Designing a minibinder against phosphoenolpyruvate--glycerone phosphotransferase

The target was phosphoenolpyruvate--glycerone phosphotransferase from Bacillota.

Target sequence: MVGIVLVSHTPKIAEGTLELIKQMTGEKVIMEIAAGTCDNRLGTDPVLIGEKIRKADTGDGVIVIVDLGSSIMSTEVAIESLEEPTRSRAAIADAPFVEGAIAAAMEASFGKGLQDVKMPPKTRGV

Starting binder: QSLTRDEMRKFLDLIGIKDPDRVDEVVEEYMKNGRVSEKNLERLRREGDNPDIDIMLNYLKSYMQ

Predicted starting complex, target first:
């Protein structure tokens, strides 16, 4: 199953999103949170992000969902610091945080591969 | 993009549809038509056992013709 990492500046945003997703899909989806810094300050920590990506990778890859554009650089640093094969199967989704996390969790719960979890179907108003 | 038969069964399990006859009916409708009718979507909304049923049914719509 593709793993999911939520990267956010504060734990509260990611924890609330995770709580919703667990209610929707149960405990079936592999989800990790990399939020804040090790000294409980707001921000992102590439070391923590890398640790969570390793933990979420069960062999099918990891999709990272970020709260803000500023988290992209920290996540790219984290991914570039990973060893193979995990580095080659870690990717950042280009999606809004909450909607992207829901879509990634739904696709992962279906057993979809890394590219499908990264690029879920567009949600239309119908 | 479309769901497979197994993926649709998984979706129906996630929203708490347990009756095998209901599951089969909805799966066959989807596989035949590429969508679930508004009548059957409303039945799923009423009969489902998931507090987020509206979010999940809205997500299902992204897989319909």

All complexes described here were modeled, so the structures and binding outcomes are predictions rather than measurements.

Round 1 tried N50E, and the variant was predicted to bind worse than the starting design. The binder's loop residue N50 had hydrogen-bonded to the backbone of target M24. The variant could not be placed reliably, perhaps because glutamate cannot donate a hydrogen bond as asparagine can.

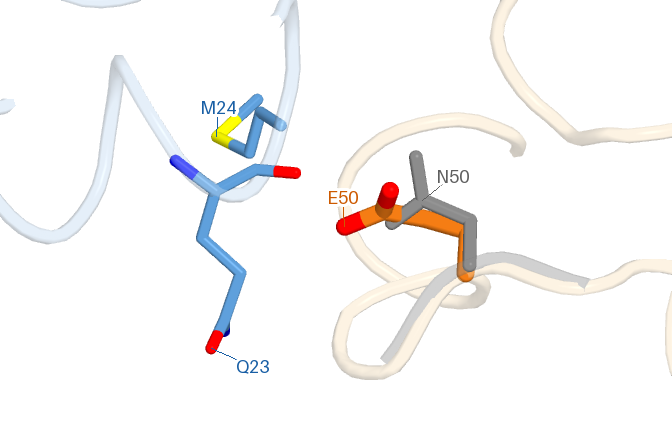
N50E overlaid on the earlier pose near target Q23 and M24, with the old side chain gray, the new one orange and target residues blue. Each close-up shows one of several predicted models, with close polar atoms joined by dashes; some don't hold up in repeat predictions, and the text doesn't count them.

Round 2 examined D52S/M56Y, and the result was a predicted loss relative to the running best. Binder D52 had hydrogen-bonded to target Q23, while M56, in helix 4, had rested against target M24 and M106. No dependable binding arrangement emerged, and the two changes could not be judged separately.

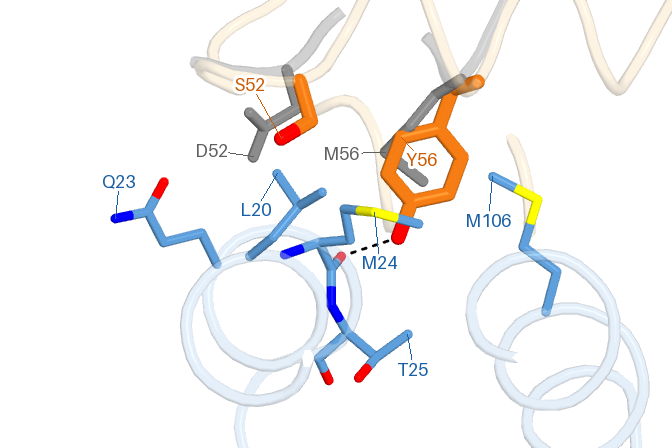
D52S/M56Y with target L20, Q23, M24, T25 and M106.

In round 3, K61E was expected to make binding neither stronger nor weaker. Neither side chain at this helix 4 position kept contact with the target, which probably explained why reversing the charge mattered so little. The change was not kept.

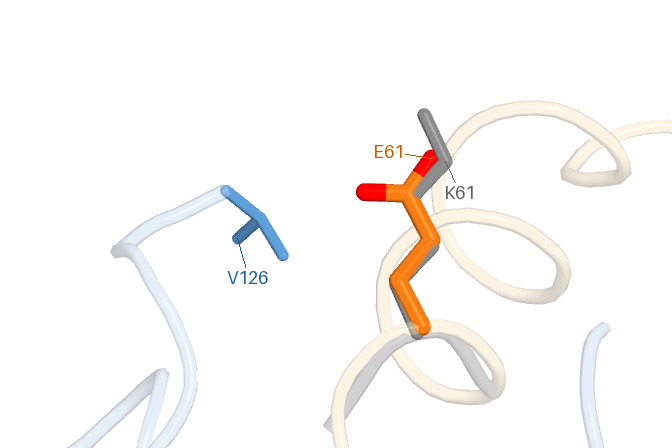
K61E with target V126.

Round 4 put F11E in the binder, which greatly weakened predicted binding. F11, in helix 1, had lain against target M106 and F110, and the variant found no convincing fit. A charged carboxylate was presumably a poor substitute for an aromatic ring on that hydrophobic patch.

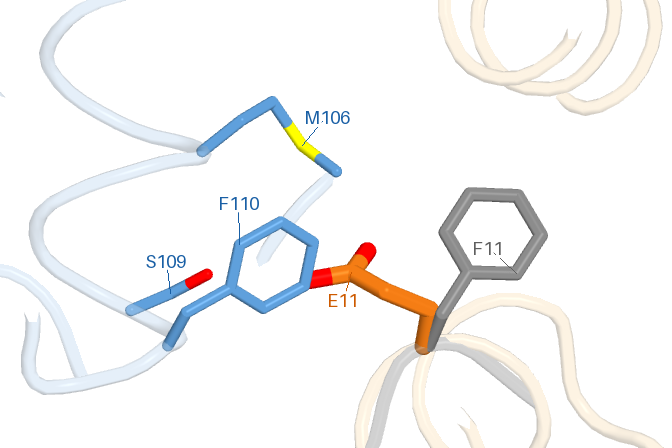
F11E overlaid on the earlier pose, with target M106, S109 and F110.

In round 5, the modeled complex suggested that D52G tightened binding greatly. Glycine gave up the hydrogen bond to target Q23 and only grazed M24. Elsewhere, binder Y63 gained packing against target E107 and a hydrogen bond to K112, while binder L14 lost its packing on target T25. Removing a negative charge beside the target's nonpolar M24 may have been worth more than the lost bond. D52G became the running best.

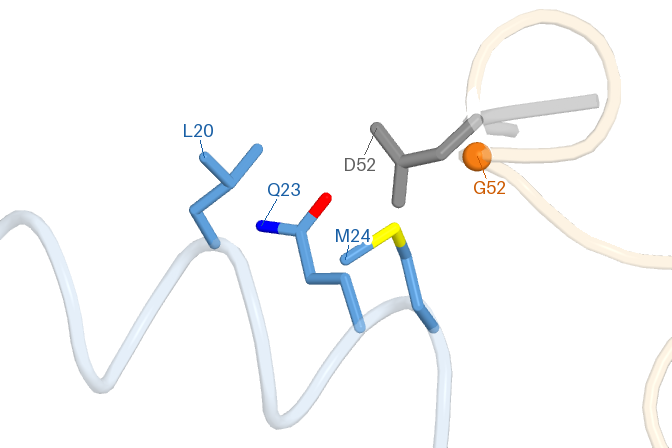
D52G with target L20, Q23 and M24.

For K10M/L14E, in round 6, the interface was predicted to bind far worse. Methionine kept binder K10's packing against target F110 but lost its hydrogen bond to that residue's backbone. The new glutamate met target T25, placing a charge where leucine had skirted a partly nonpolar surface. Either change could have been responsible.

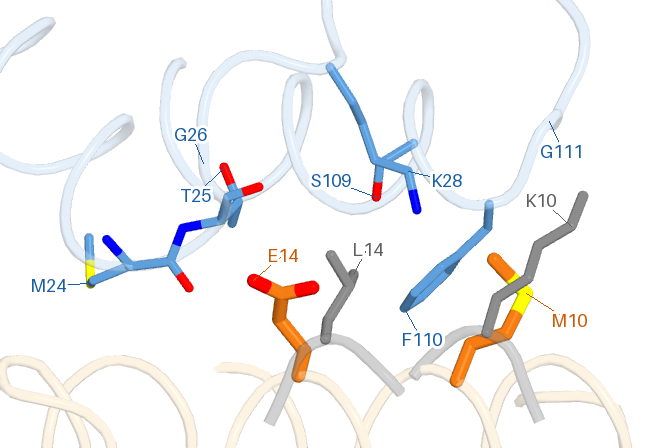
K10M/L14E with target M24, T25, K28, S109 and F110.

Round 7 examined Y59E and gave a loss in predicted binding. The tyrosine, in helix 4, had covered target A103, M106 and E107 and hydrogen-bonded to E107. Glutamate touched target I102 and M106 but lost that bond, and its charge was probably unwelcome near the acidic E107.

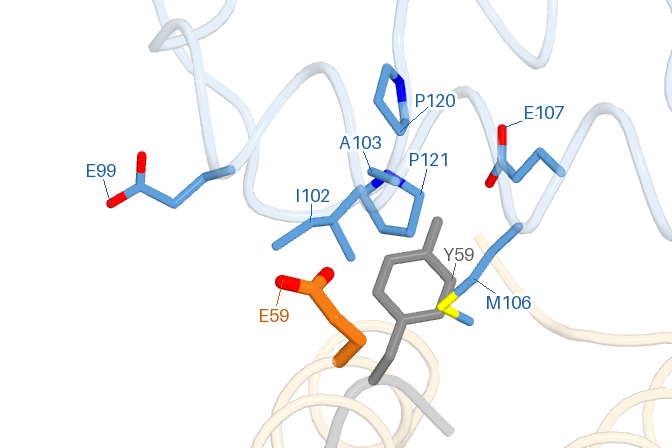
Y59E with target I102, A103, M106 and E107.

In round 8, D13E was expected to leave binding about the same. The salt bridge from binder D13 to target K28 faded to a glancing contact, suggesting that this charge pair contributed little. The running best kept its aspartate.

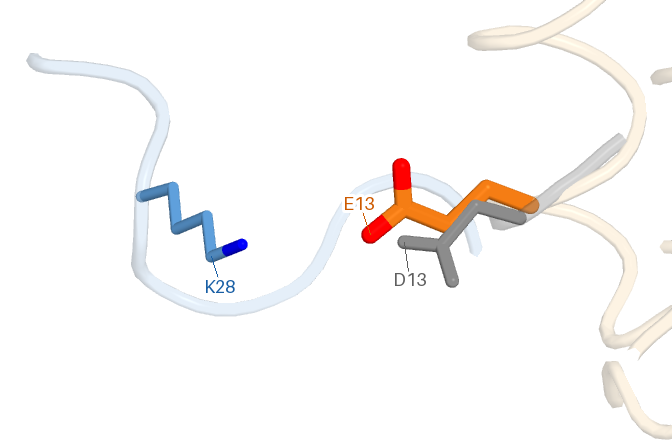
D13E with target K28.

Round 9 introduced Y63G, which sharply weakened modeled binding. This helix 4 tyrosine had hydrogen-bonded to target E107 and K112 and leaned on P121. Glycine retained only a faint touch on P121, and binder F11 also lost contact with target M106. The ring and its hydroxyl appeared to anchor this end of the helix.

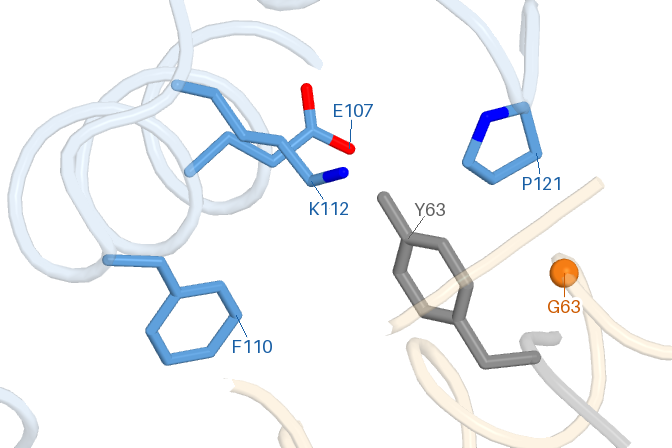
Y63G with target E107, F110, K112 and P121.

In round 10, the model suggested that I55F loosened binding. Isoleucine, in helix 4, had contacted target M24, and phenylalanine reached E99 and I102 as well. Other contacts formed too, but binder Q1 left target P121 and binder K10 lost its bond to the target F110 backbone. The ring may have shifted how the binder sat, though the contacts did not clearly explain the loss.

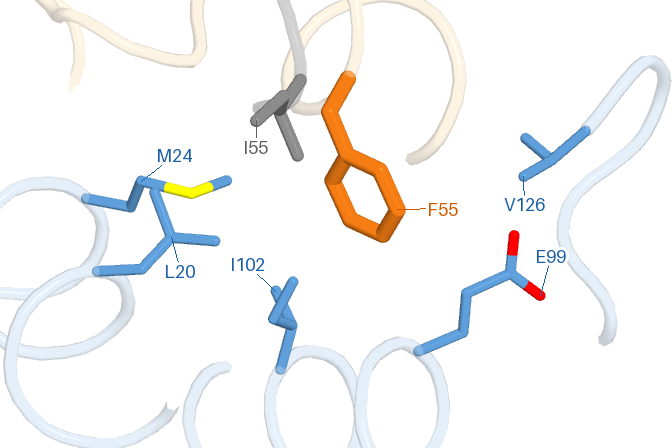
I55F with target L20, M24, E99 and I102.

The L3K/M56F variant of round 11 was predicted to bind far worse. Binder L3, in a loop, had touched target F110, and binder M56 had spanned target M24 and M106. With a charge at one nonpolar contact and a rigid ring at the other, the variant had no well-defined position on the target.

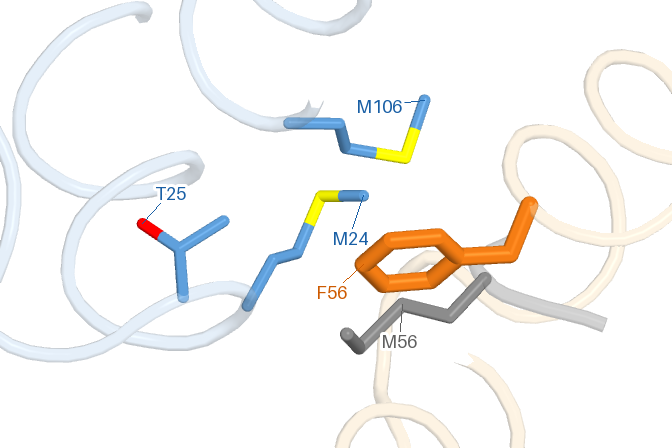
M56F, from L3K/M56F, with target M24, T25 and M106.

Round 12 tested E7V, and the computed result was a large loss. Glutamate, in helix 1, had lain along target F110 and K112, whereas valine reached only F110. Binder L3 also came away from F110, and binder Y59 from target A103. Valine's short, beta-branched side chain may have suited this helical site poorly.

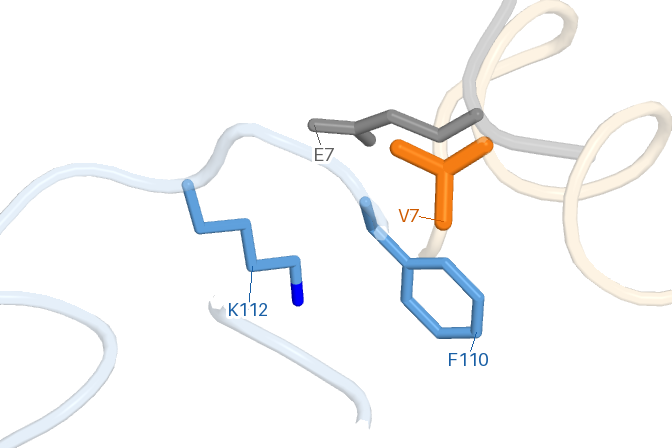
E7V with target F110 and K112.

Round 13 took M56F alone, and there was reason to expect weaker binding. Phenylalanine still met target M24 and M106, but binder F11 lost its own contact with M106. Flexible methionine probably shared this space better than a ring could, consistent with both earlier pairs that placed an aromatic residue here.

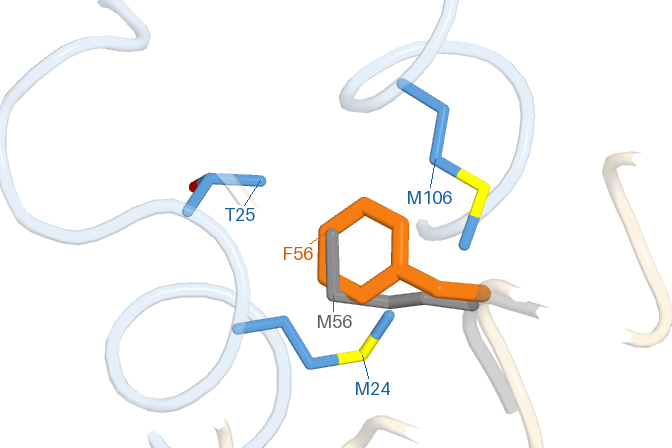
M56F with target M24, T25 and M106.

Round 14 put E7R/S62L in the binder, greatly weakening predicted binding. E7 had contacted target F110 and K112, and S62 had sat against target P121 and K122. No reliable complex emerged. Repulsion between arginine and target K112 or crowding by leucine were possible causes, but neither was isolated.

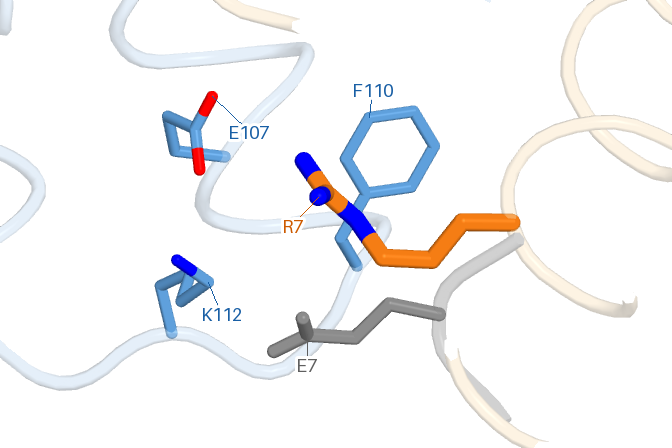
E7R, from E7R/S62L, with target E107, F110 and K112.

In round 15, the modeled complex suggested that E7D/Y59R loosened binding. Aspartate stayed on target F110 and formed a salt bridge with K112. Arginine still covered target A103 and M106 but lacked the tyrosine's hydrogen bond to E107. That loss echoed Y59E, although the aspartate could also have contributed.

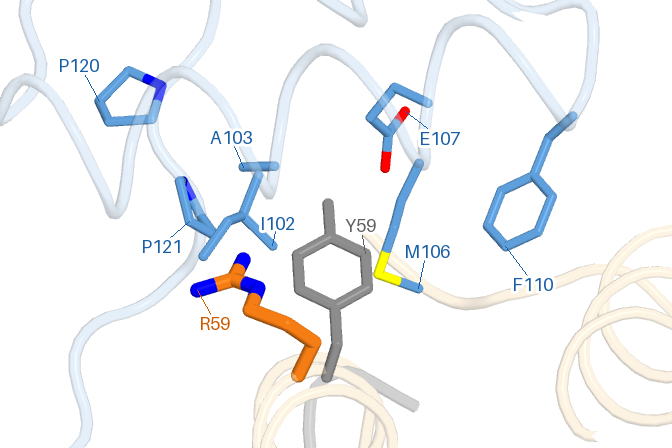
Y59R, from E7D/Y59R, with target A103, M106 and E107.

For G52Q, in round 16, the interface was predicted to bind better. Where glycine had hardly reached the target, glutamine settled against its L20, Q23 and M24 and hydrogen-bonded to Q23. A neutral amide apparently recovered the bond the original aspartate had made without the cost of its charge. G52Q was carried forward into the running best.

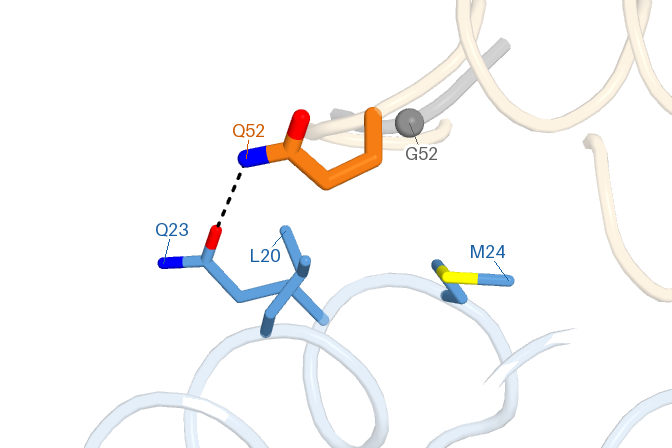
G52Q with target L20, Q23 and M24.

Round 17 examined E7L, and the prediction was parity with the running best. Both side chains rested on target F110, though binder K10 lost its backbone hydrogen bond there. Set beside E7V, this suggested that reach or helix preference mattered more than charge, with the caution that the two variants also differed at position 52. E7 was retained.

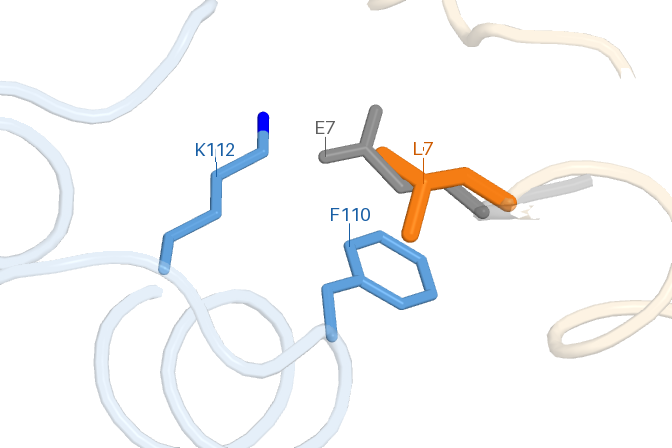
E7L with target F110 and K112.

In round 18, M56G/Y59K was expected to make binding much weaker. Glycine scarcely reached target M24 and M106, while lysine kept the packing on target A103 and M106 and made a salt bridge with E107. That bridge seemingly could not offset the combined removal of a methionine and an aromatic ring, and glycine may also have destabilized helix 4.

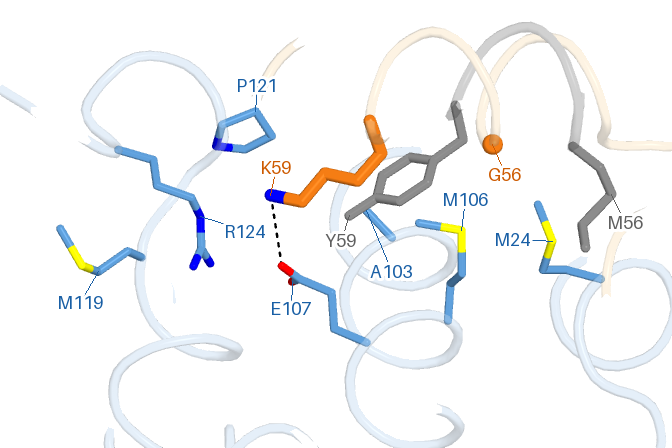
M56G/Y59K with target M24, A103, M106 and E107.

Round 19 introduced L14M/I55Y, which strengthened predicted binding. Leucine had touched target T25 and K28, whereas methionine stretched across T25, M106, S109 and F110. Tyrosine kept isoleucine's contacts with target M24 and I102 but not L20, and binder N50 gained a bond to the target Q23 backbone. Better coverage of the hydrophobic patch was a plausible reason, but neither change was tried alone. Both were kept.

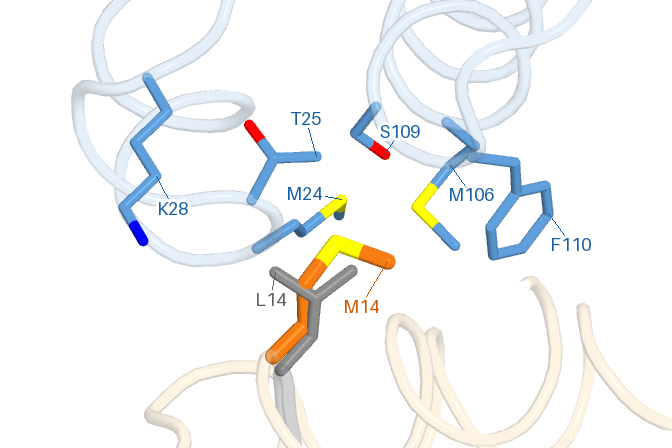
L14M, from L14M/I55Y, with target T25, K28, M106, S109 and F110.

The overall best design differed from the start by L14M/D52Q/I55Y. It had a confidently modeled interface and was predicted to bind far better than the starting binder.

Final binder: QSLTRDEMRKFLDMIGIKDPDRVDEVVEEYMKNGRVSEKNLERLRREGDNPQIDYMLNYLKSYMQ

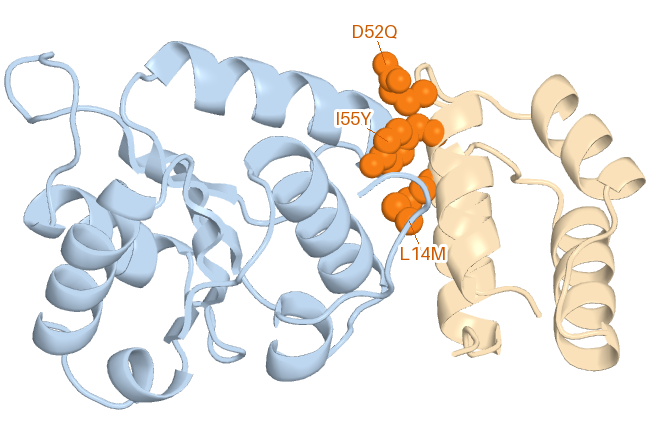
The whole final complex, with the target pale blue, the binder pale orange and the side chains that differ from the start as orange spheres.

The predictions favored a binder that covered the target's hydrophobic surface around M24, M106 and F110 and hydrogen-bonded to the polar residues beside it. On the binder, that meant aromatic F11, flexible methionine at 56, and tyrosines at 59 and 63 that combined packing with bonds to target E107. Methionine at 14 and tyrosine at 55 were favored as a pair. In the binder loop facing target Q23 and M24, the neutral amides N50 and Q52 did best. Binder position 7 accepted glutamate or leucine, and the changes tried at 13 and 61 made little difference.

The predictions disfavored acidic residues at binder positions 11, 50, 52 and 59, valine at 7, an aromatic ring at 56, phenylalanine as a lone change at 55, and removal of the side chain at 63. Extra contacts or a new salt bridge did not by themselves ensure better predicted binding.